# Mutations in an antibody Fv modelled against a bacterial HTH cro/C1-type domain-containing protein

Target, an HTH cro/C1-type domain-containing protein: MENLKYNKIKVALAERDLSNKWLANKLGKTEMTVSRWVSNKCQPTIETLYKIAFVLEMEAKDLLSPIETLSNNKY

Starting Fv, numbered sequentially along each chain: VH: EVQLVQSGAEVKKPGESLRISCKGSGYDFTDYAIEWVRQMPGKGLEWMGDIIPGNSKTNYSPSFQGHVTISADKSISTAYLQWSSLKASDTAMYYCARFKEDEIFLEVYWGQGTLVTVSS VL: DIVMTQTPLSLPVTPGEPASISCKSSQSLKAEFSDDSRLTWYLQKPGQSPQLLIYWESNRASGVPDRFSGSGSGTDFTLKISRVEAEDVGVYYCQNTYTDPKTFGQGTKLEIK

Backbone model:
Amino acid sequence: MENLKYNKIKVALAERDLSNKWLANKLGKTEMTVSRWVSNKCQPTIETLYKIAFVLEMEAKDLLSPIETLSNNKY
Amino acid sequence: EVQLVQSGAEVKKPGESLRISCKGSGYDFTDYAIEWVRQMPGKGLEWMGDIIPGNSKTNYSPSFQGHVTISADKSISTAYLQWSSLKASDTAMYYCARFKEDEIFLEVYWGQGTLVTVSS
Amino acid sequence: DIVMTQTPLSLPVTPGEPASISCKSSQSLKAEFSDDSRLTWYLQKPGQSPQLLIYWESNRASGVPDRFSGSGSGTDFTLKISRVEAEDVGVYYCQNTYTDPKTFGQGTKLEIK
Repeated sequence: MENLKYNKIKVALAERDLSNKWLANKLGKTEMTVSRWVSNKCQPTIETLYKIAFVLEMEAKDLLSPIETLSNNKY
Repeated sequence: EVQLVQSGAEVKKPGESLRISCKGSGYDFTDYAIEWVRQMPGKGLEWMGDIIPGNSKTNYSPSFQGHVTISADKSISTAYLQWSSLKASDTAMYYCARFKEDEIFLEVYWGQGTLVTVSS
Repeated sequence: DIVMTQTPLSLPVTPGEPASISCKSSQSLKAEFSDDSRLTWYLQKPGQSPQLLIYWESNRASGVPDRFSGSGSGTDFTLKISRVEAEDVGVYYCQNTYTDPKTFGQGTKLEIK
């Protein structure tokens, strides 16, 4: 089963030159948990997505992939 | 079911190299970190470091940086702890542990331990 | 490095009585955007590998009896056993599970007197 890229956390961190470990420490999570989010093996809760957006100074909606992007990956 | 099986006890002399192993089964090995913990005879637990098997990123305790090497071979679901040159003070029990966490819960599975004895 | 200090180091207890173990960290284990501290408790029974008791300050691990409870603040943490049983004998450790290095406390040896 392939990992759909529901979130864009990897891109958001890369654009800001921030590490998985940095985000983990800001949120009180483990580096492994952030690694799984970044690879889309799992997703943060909606509440945590907002915390990520707040810490990165961006909109929470911009951490989500557009629907058409997911459809293109499927087709 | 989840299991962590460590390699057998070792008796070594100072200056010798050694690699001990921790094989995980019953889960996707790349999903969770493997941590190494030392317990010297009659002493407490000491965190040595960990590895994220999916990308091989390691973190070391400053007390062990440069003295040990943590690695993994994800093709056989095995993590390693390695010394290039053992010291008598490396005599200890060594545990591996797997941390399975999400946002709301944590499970920790421990290996059975590997006793390493280093004597001149 | 975050230093974890446990007290007492030795704790003789009469069966059926409560026990309390303190753990203090040299720095806060609570991230700005977290509801609880990343403090974890283990029990190592004689001759066994450690086992998880309490994770993230106050959450009991699966299979852990409800006589065990954890509480604390960002730097001061307590493990309580409401009624000690013979099977509770062993060494209790707290661990910083927030930032590296993930240091342990020195351990508290619980014994039946």

All structures and changes in binding described here are computational predictions, not experimental observations.

## CDR-H3 and CDR-H2

VH D102→P replaces a CDR-H3 aspartate that has no lasting contact with the target. Predicted affinity falls, and the starting design remains the template. Proline makes no contact either. Of its neighbours, VH E101 gains a hydrogen bond to the target's T30 backbone, but VH E103 loses its packing against target P44 and T45. The rigid ring may shift the loop unfavorably.

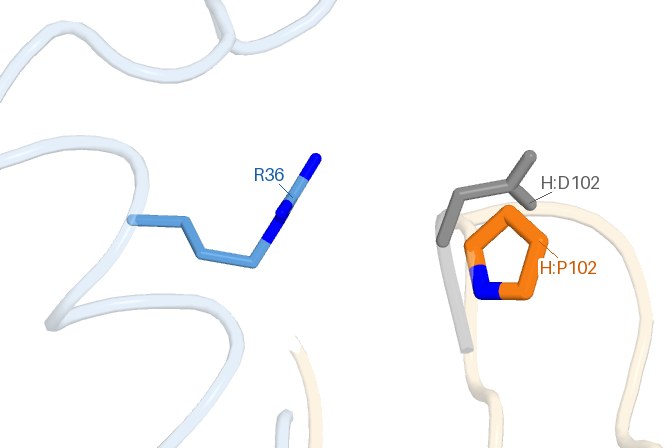
VH D102→P with target R36, showing the old side chain in gray, the new one in orange and the target in blue. Each close-up shows one of several predicted models, with close polar atoms joined by dashes; the discussion ignores those that don't recur across predictions.

VH I52→D alters a CDR-H2 residue that lies against E31 and M32 in a target helix. The mutation is predicted to be helpful, and this mutant becomes the template. Aspartate keeps the M32 contact and gives up E31, while VH D31 comes to rest against target R36, among other small shifts. These contacts do not clearly explain why an acid is favored so near a target glutamate.

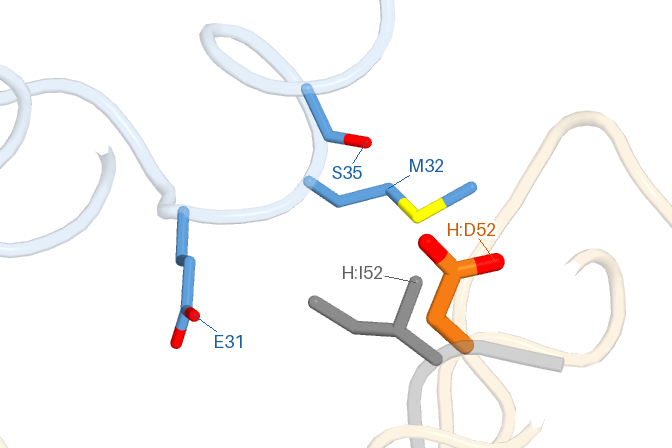
VH I52→D with target E31, M32 and S35.

## CDR-L1 and CDR-H2

VL A31→V enlarges a CDR-L1 residue that only grazes the target from N25 to G28. Predicted affinity falls, so alanine stays. Valine presses against target G28, but VL F33 trades its backbone hydrogen bond with target K26 for one with K51, and VL Y98 loses its packing against target N25. A branched side chain may crowd this close approach.

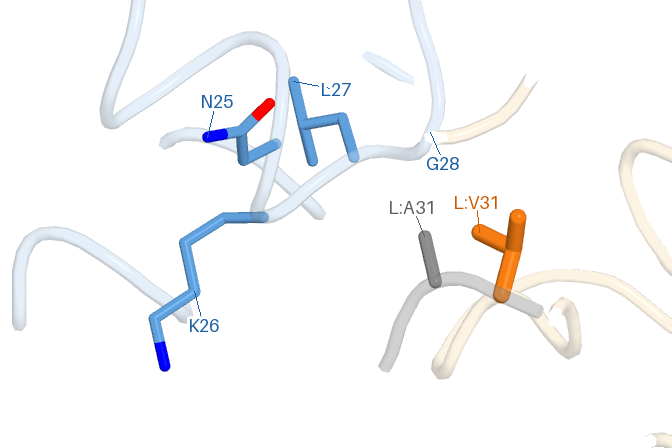
VL A31→V with target N25, K26, L27 and G28.

VH G54→D adds a side chain at a CDR-H2 position with no persistent target contact. Predicted affinity is essentially unchanged, and the template keeps glycine. The aspartate forms a salt bridge with K41 in a target loop, but the cost of stripping water from both charges may cancel the benefit.

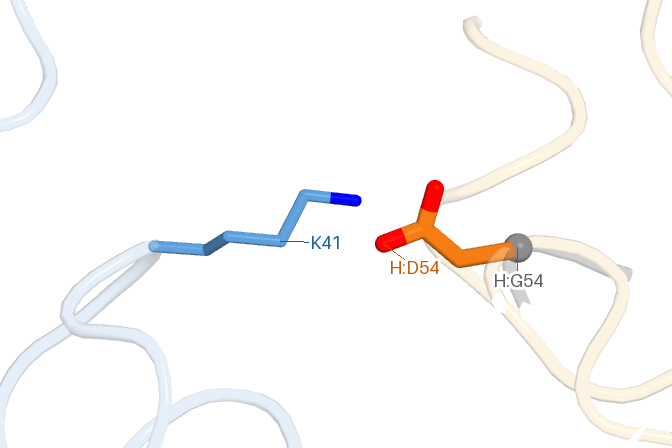
VH G54→D with target K41.

VL F33→L and VL R38→L come together in CDR-L1. The phenylalanine lies against target K26, L27, F54 and V55 and shares a backbone hydrogen bond with K26. The arginine bonds to the target's G28 backbone but brings its positive charge near target K29. Predicted affinity rises, and both mutations enter the template. VL L33 keeps the K26 bond, nestles among target L27, K51, F54 and V55, and adds a backbone hydrogen bond to K51, while VL L38 rests on target G28. A better fit to the largely hydrophobic patch, relief of charge repulsion, or both could be responsible.

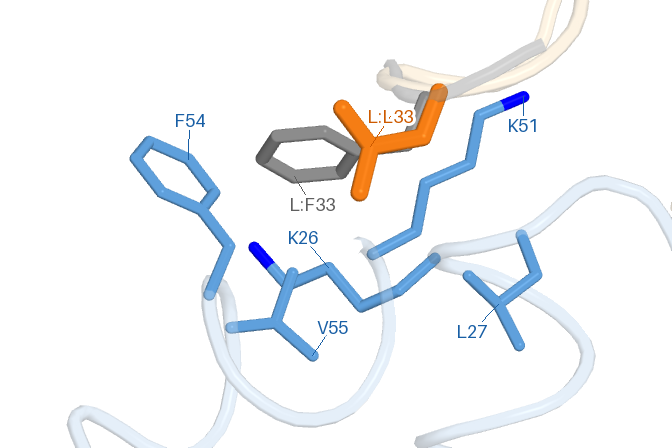
VL F33→L with target K26, L27, K51, F54 and V55.

## Charged and polar contacts of VH

VH K57→W replaces a CDR-H2 lysine that lies along target E31 and forms a salt bridge with it, despite the nearby positive charge of target K21. This is predicted to be harmful and is not kept. Tryptophan finds no stable contact, VH N59 loses its hydrogen bond to target K21, and VH Y32 parts from target R36. Losing the charge pair with nothing in return is a likely cause.

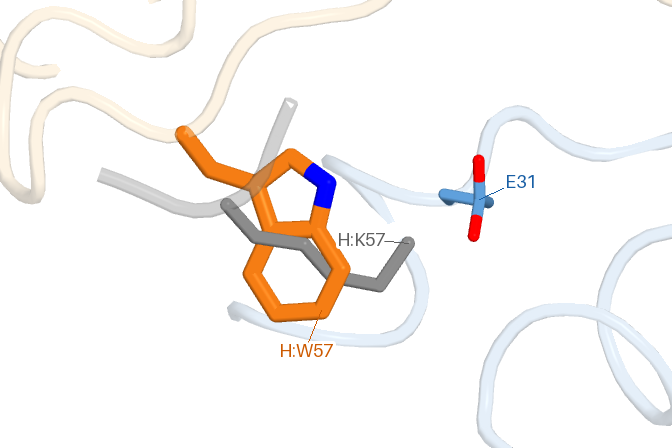
VH K57→W with target E31.

VH E103→W changes a well-connected CDR-H3 residue. The glutamate forms a salt bridge with target K29, hydrogen-bonds to T45 and T48, and fits against W37, P44 and both threonines. Predicted affinity falls sharply, so the template is unchanged. Tryptophan touches only target T45. It cannot reproduce the polar network and is probably too bulky for the site.

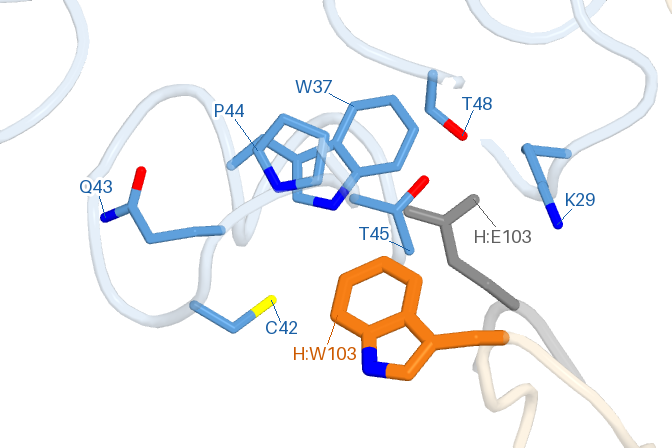
VH E103→W with target K29, W37, P44, T45 and T48.

VH G54→D is now made on the template carrying the two VL leucines, where the glycine still makes no contact. It is predicted to be harmless, with no gain, and is not adopted. The salt bridge to target K41 reappears and VH Y32 loses touch with target R36. The extra ion pair again seems to be worth little.

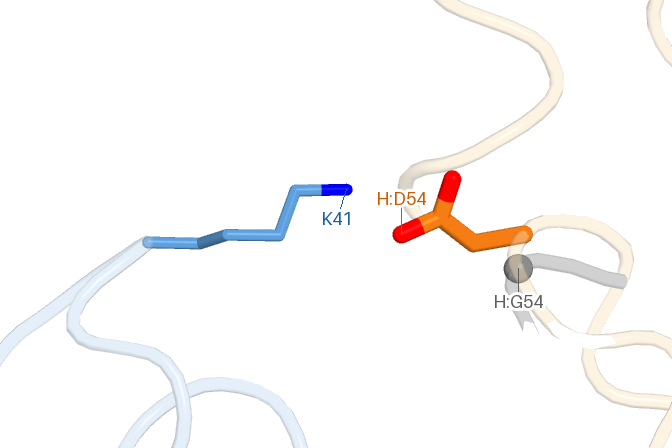
VH G54→D with target K41.

## CDR-L1 near target L27 and G28

VH K57→W, at the lysine paired with target E31, is combined with VL S34→N, at a CDR-L1 serine that just brushes target L27 and G28. Predicted affinity falls, and neither is retained. Asparagine hydrogen-bonds to the backbone of both target residues, but tryptophan again makes no contact, and VH D31 loses its salt bridge to target K41. Since VH K57→W is unfavorable alone, it probably accounts for the decline.

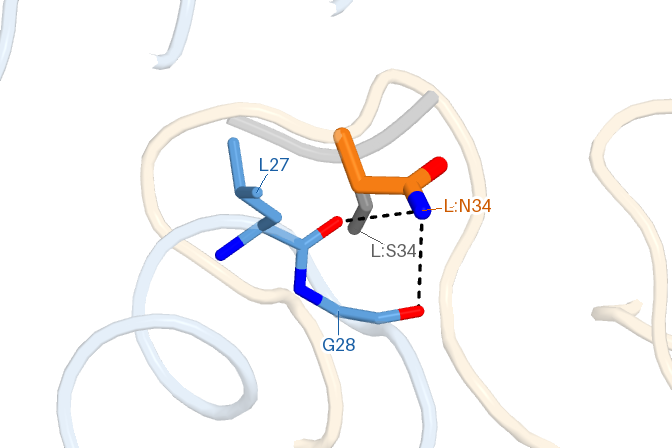
VL S34→N with target L27 and G28.

Another mutant pairs VL S34→N with VH D28→T, at a CDR-H1 aspartate that does not engage the target. Predicted affinity holds level, and the template stands. Threonine also makes no contact, while asparagine forms the same backbone bonds to target L27 and G28.

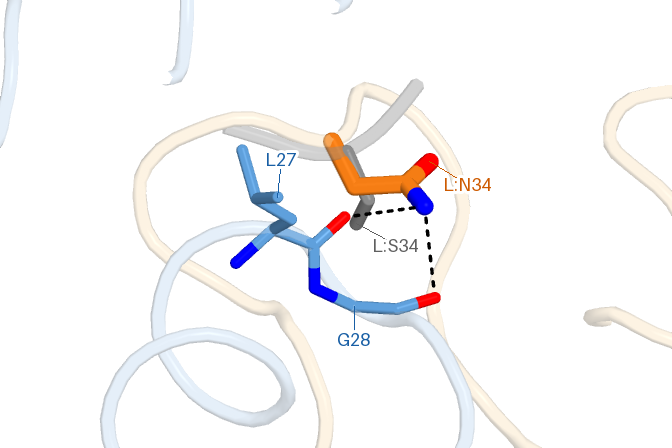
VL S34→N with target L27 and G28.

VL S34→N is then made alone, replacing the serine's glancing contact. It is predicted to be harmless but no improvement, so serine stays. The bonds to target L27 and G28 return, and VH D31 gains a salt bridge with target R36. The asparagine's bonds may merely replace those the target backbone would make with water.

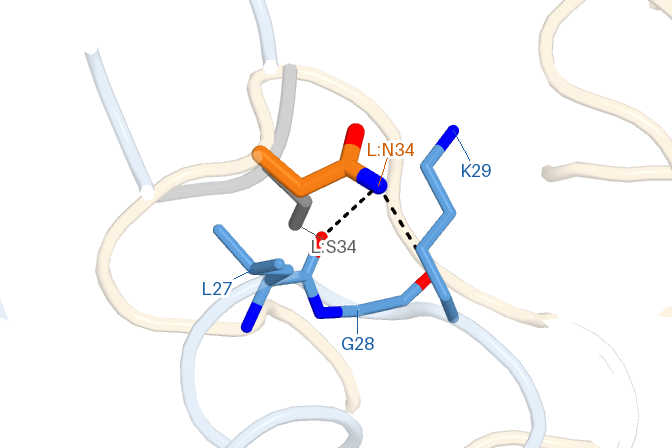
VL S34→N with target L27, G28 and K29.

VH E101→L is combined with VL L33→I. The CDR-H3 glutamate lies against target K29 and T30 and hydrogen-bonds to T30 and T33, while the leucine occupies the patch around target F54. The pair is predicted to be very harmful and is discarded. VH L101 merely touches target T30, and VH N59 loses its bonds to target K21 and E31. VL I33 keeps the side-chain contacts but not the backbone bonds to target K26 and K51. Lost hydrogen bonds are a plausible cause, though the blame cannot be divided between the mutations.

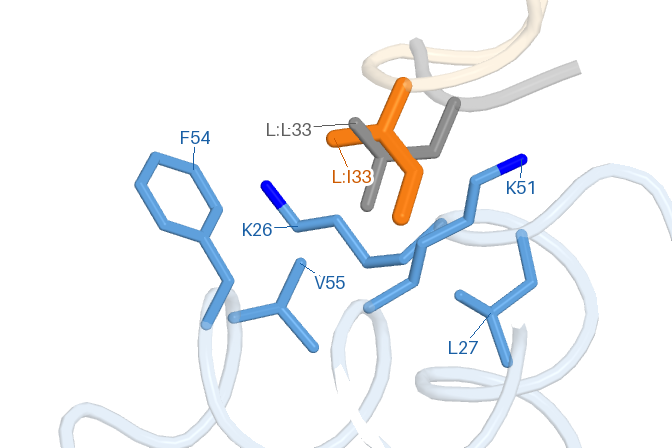
VL L33→I with target K26, L27, K51, F54 and V55.

VL L33→G removes the side chain that sits among target L27, K51, F54 and V55. Predicted affinity falls steeply, and leucine is retained. This mutant cannot be placed reliably on the target, so its contacts are unknown. The leucine probably serves as a hydrophobic anchor, and glycine may also loosen the loop.

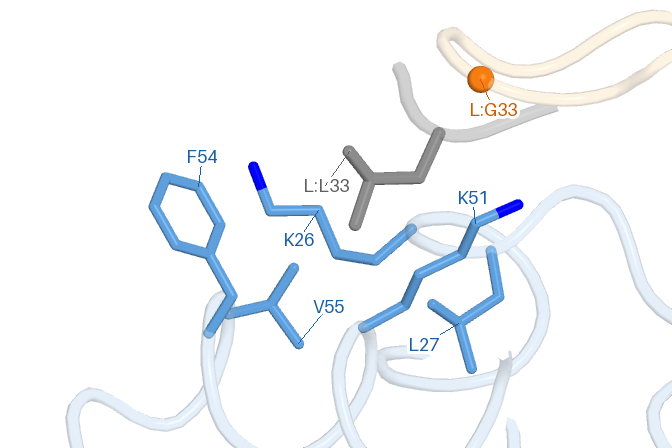
VL L33→G with target K26, L27, K51, F54 and V55.

## VH contacts near target R36 and E31

VH K100→Y, at a CDR-H3 lysine without a stable target contact, accompanies VL S34→N, at the serine skimming target L27 and G28. Predicted affinity hardly moves, and neither is carried forward. Tyrosine leans against target R36, VH D31 gains a backbone hydrogen bond to that arginine, and asparagine makes its usual bonds. Added contact with R36 apparently contributes little.

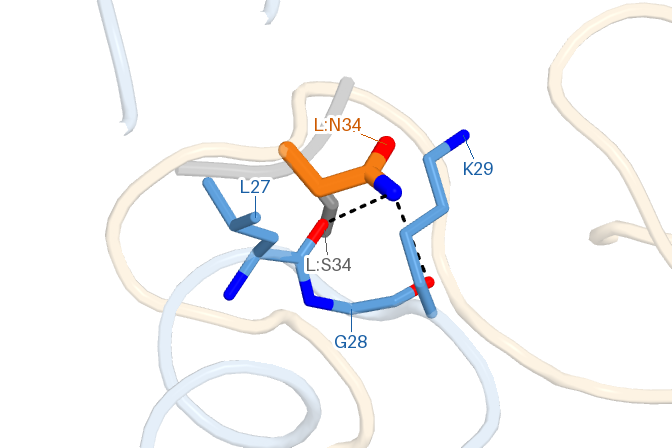
VL S34→N with target L27, G28 and K29.

VH D31→E and VH E103→P alter the CDR-H1 aspartate paired with target K41 and the glutamate bonded to target K29, T45 and T48. Together they are predicted to be harmless, without displacing the template. VH E31 switches to a salt bridge with target R36, proline touches only target T45, and VH F99 gains contact with target T30. The contacts do not explain how so much polar bonding can be spared. Either the other changes compensate, or tryptophan's bulk mattered more at VH 103 than the loss of glutamate.

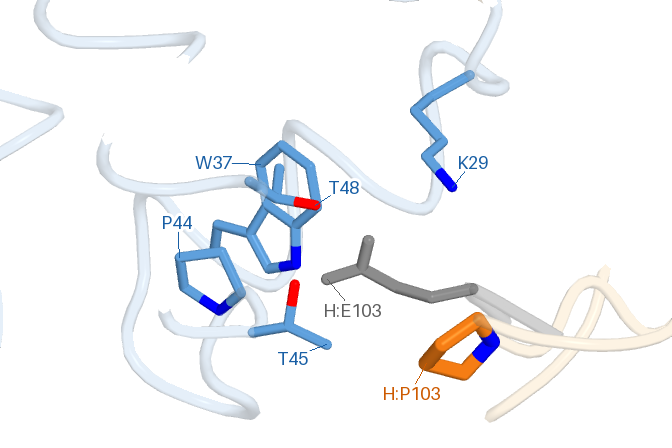
VH E103→P with target K29, W37, P44, T45 and T48.

VH K57→R exchanges the lysine paired with target E31 for another base. Predicted affinity stays about the same, and the template keeps lysine. Arginine preserves the salt bridge, and VH D31 gains one with target R36. Set beside the tryptophan mutants, this suggests that positive charge is what matters here.

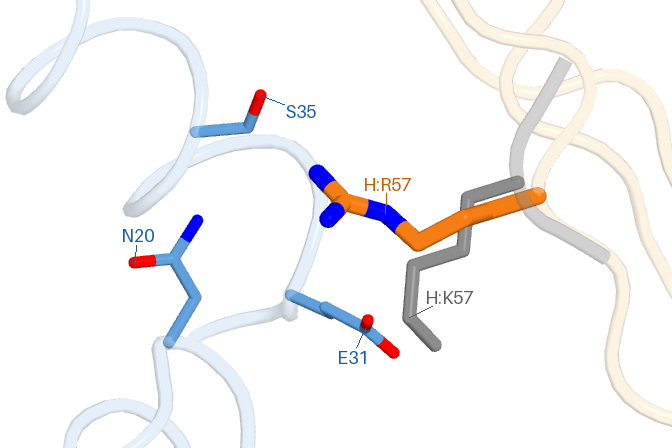
VH K57→R with target N20, E31 and S35.

## The resulting interface

The best design carries VH I52→D, VL F33→L and VL R38→L. Its predicted affinity is far above that of the starting Fv, and its interface is modelled with moderate confidence.

Final Fv: VH: EVQLVQSGAEVKKPGESLRISCKGSGYDFTDYAIEWVRQMPGKGLEWMGDIDPGNSKTNYSPSFQGHVTISADKSISTAYLQWSSLKASDTAMYYCARFKEDEIFLEVYWGQGTLVTVSS VL: DIVMTQTPLSLPVTPGEPASISCKSSQSLKAELSDDSLLTWYLQKPGQSPQLLIYWESNRASGVPDRFSGSGSGTDFTLKISRVEAEDVGVYYCQNTYTDPKTFGQGTKLEIK

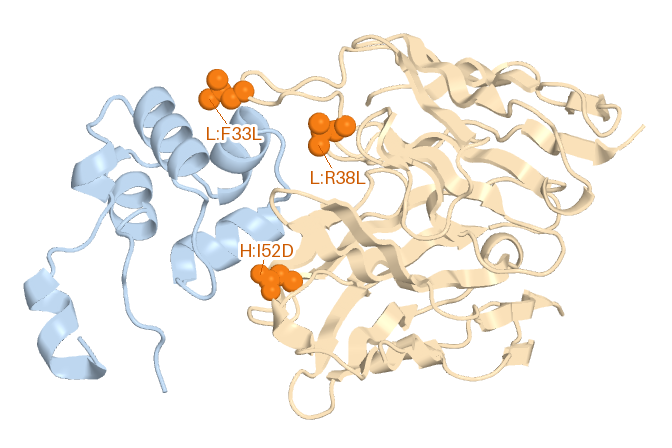
The final complex, with the target in pale blue, the Fv in pale orange and side chains that differ from the start as orange spheres.

The predictions favor leucine at VL 33, filling the patch of target L27, K51, F54 and V55 with its backbone bonds intact, together with leucine at VL 38 over target G28. In VH they favor aspartate at 52 beside target M32, and lysine or arginine at 57 for target E31. The glutamates at VH 101 and 103 supply polar contacts to target K29, T30, T33, T45 and T48. They are prudent to keep, although VH 101 is never changed alone and proline at VH 103 is tolerated alongside VH D31→E. Salt bridges from VH D31, VL E32 and VL D100 to target K41, K26 and K21, respectively, also remain in the model.

The predictions disfavor glycine at VL 33, valine at VL 31, proline at VH 102, tryptophan at VH 57 or 103, and the pairing of VH E101→L with VL L33→I. Extra polar contacts from VH 54 or VL 34 bring no predicted gain in affinity.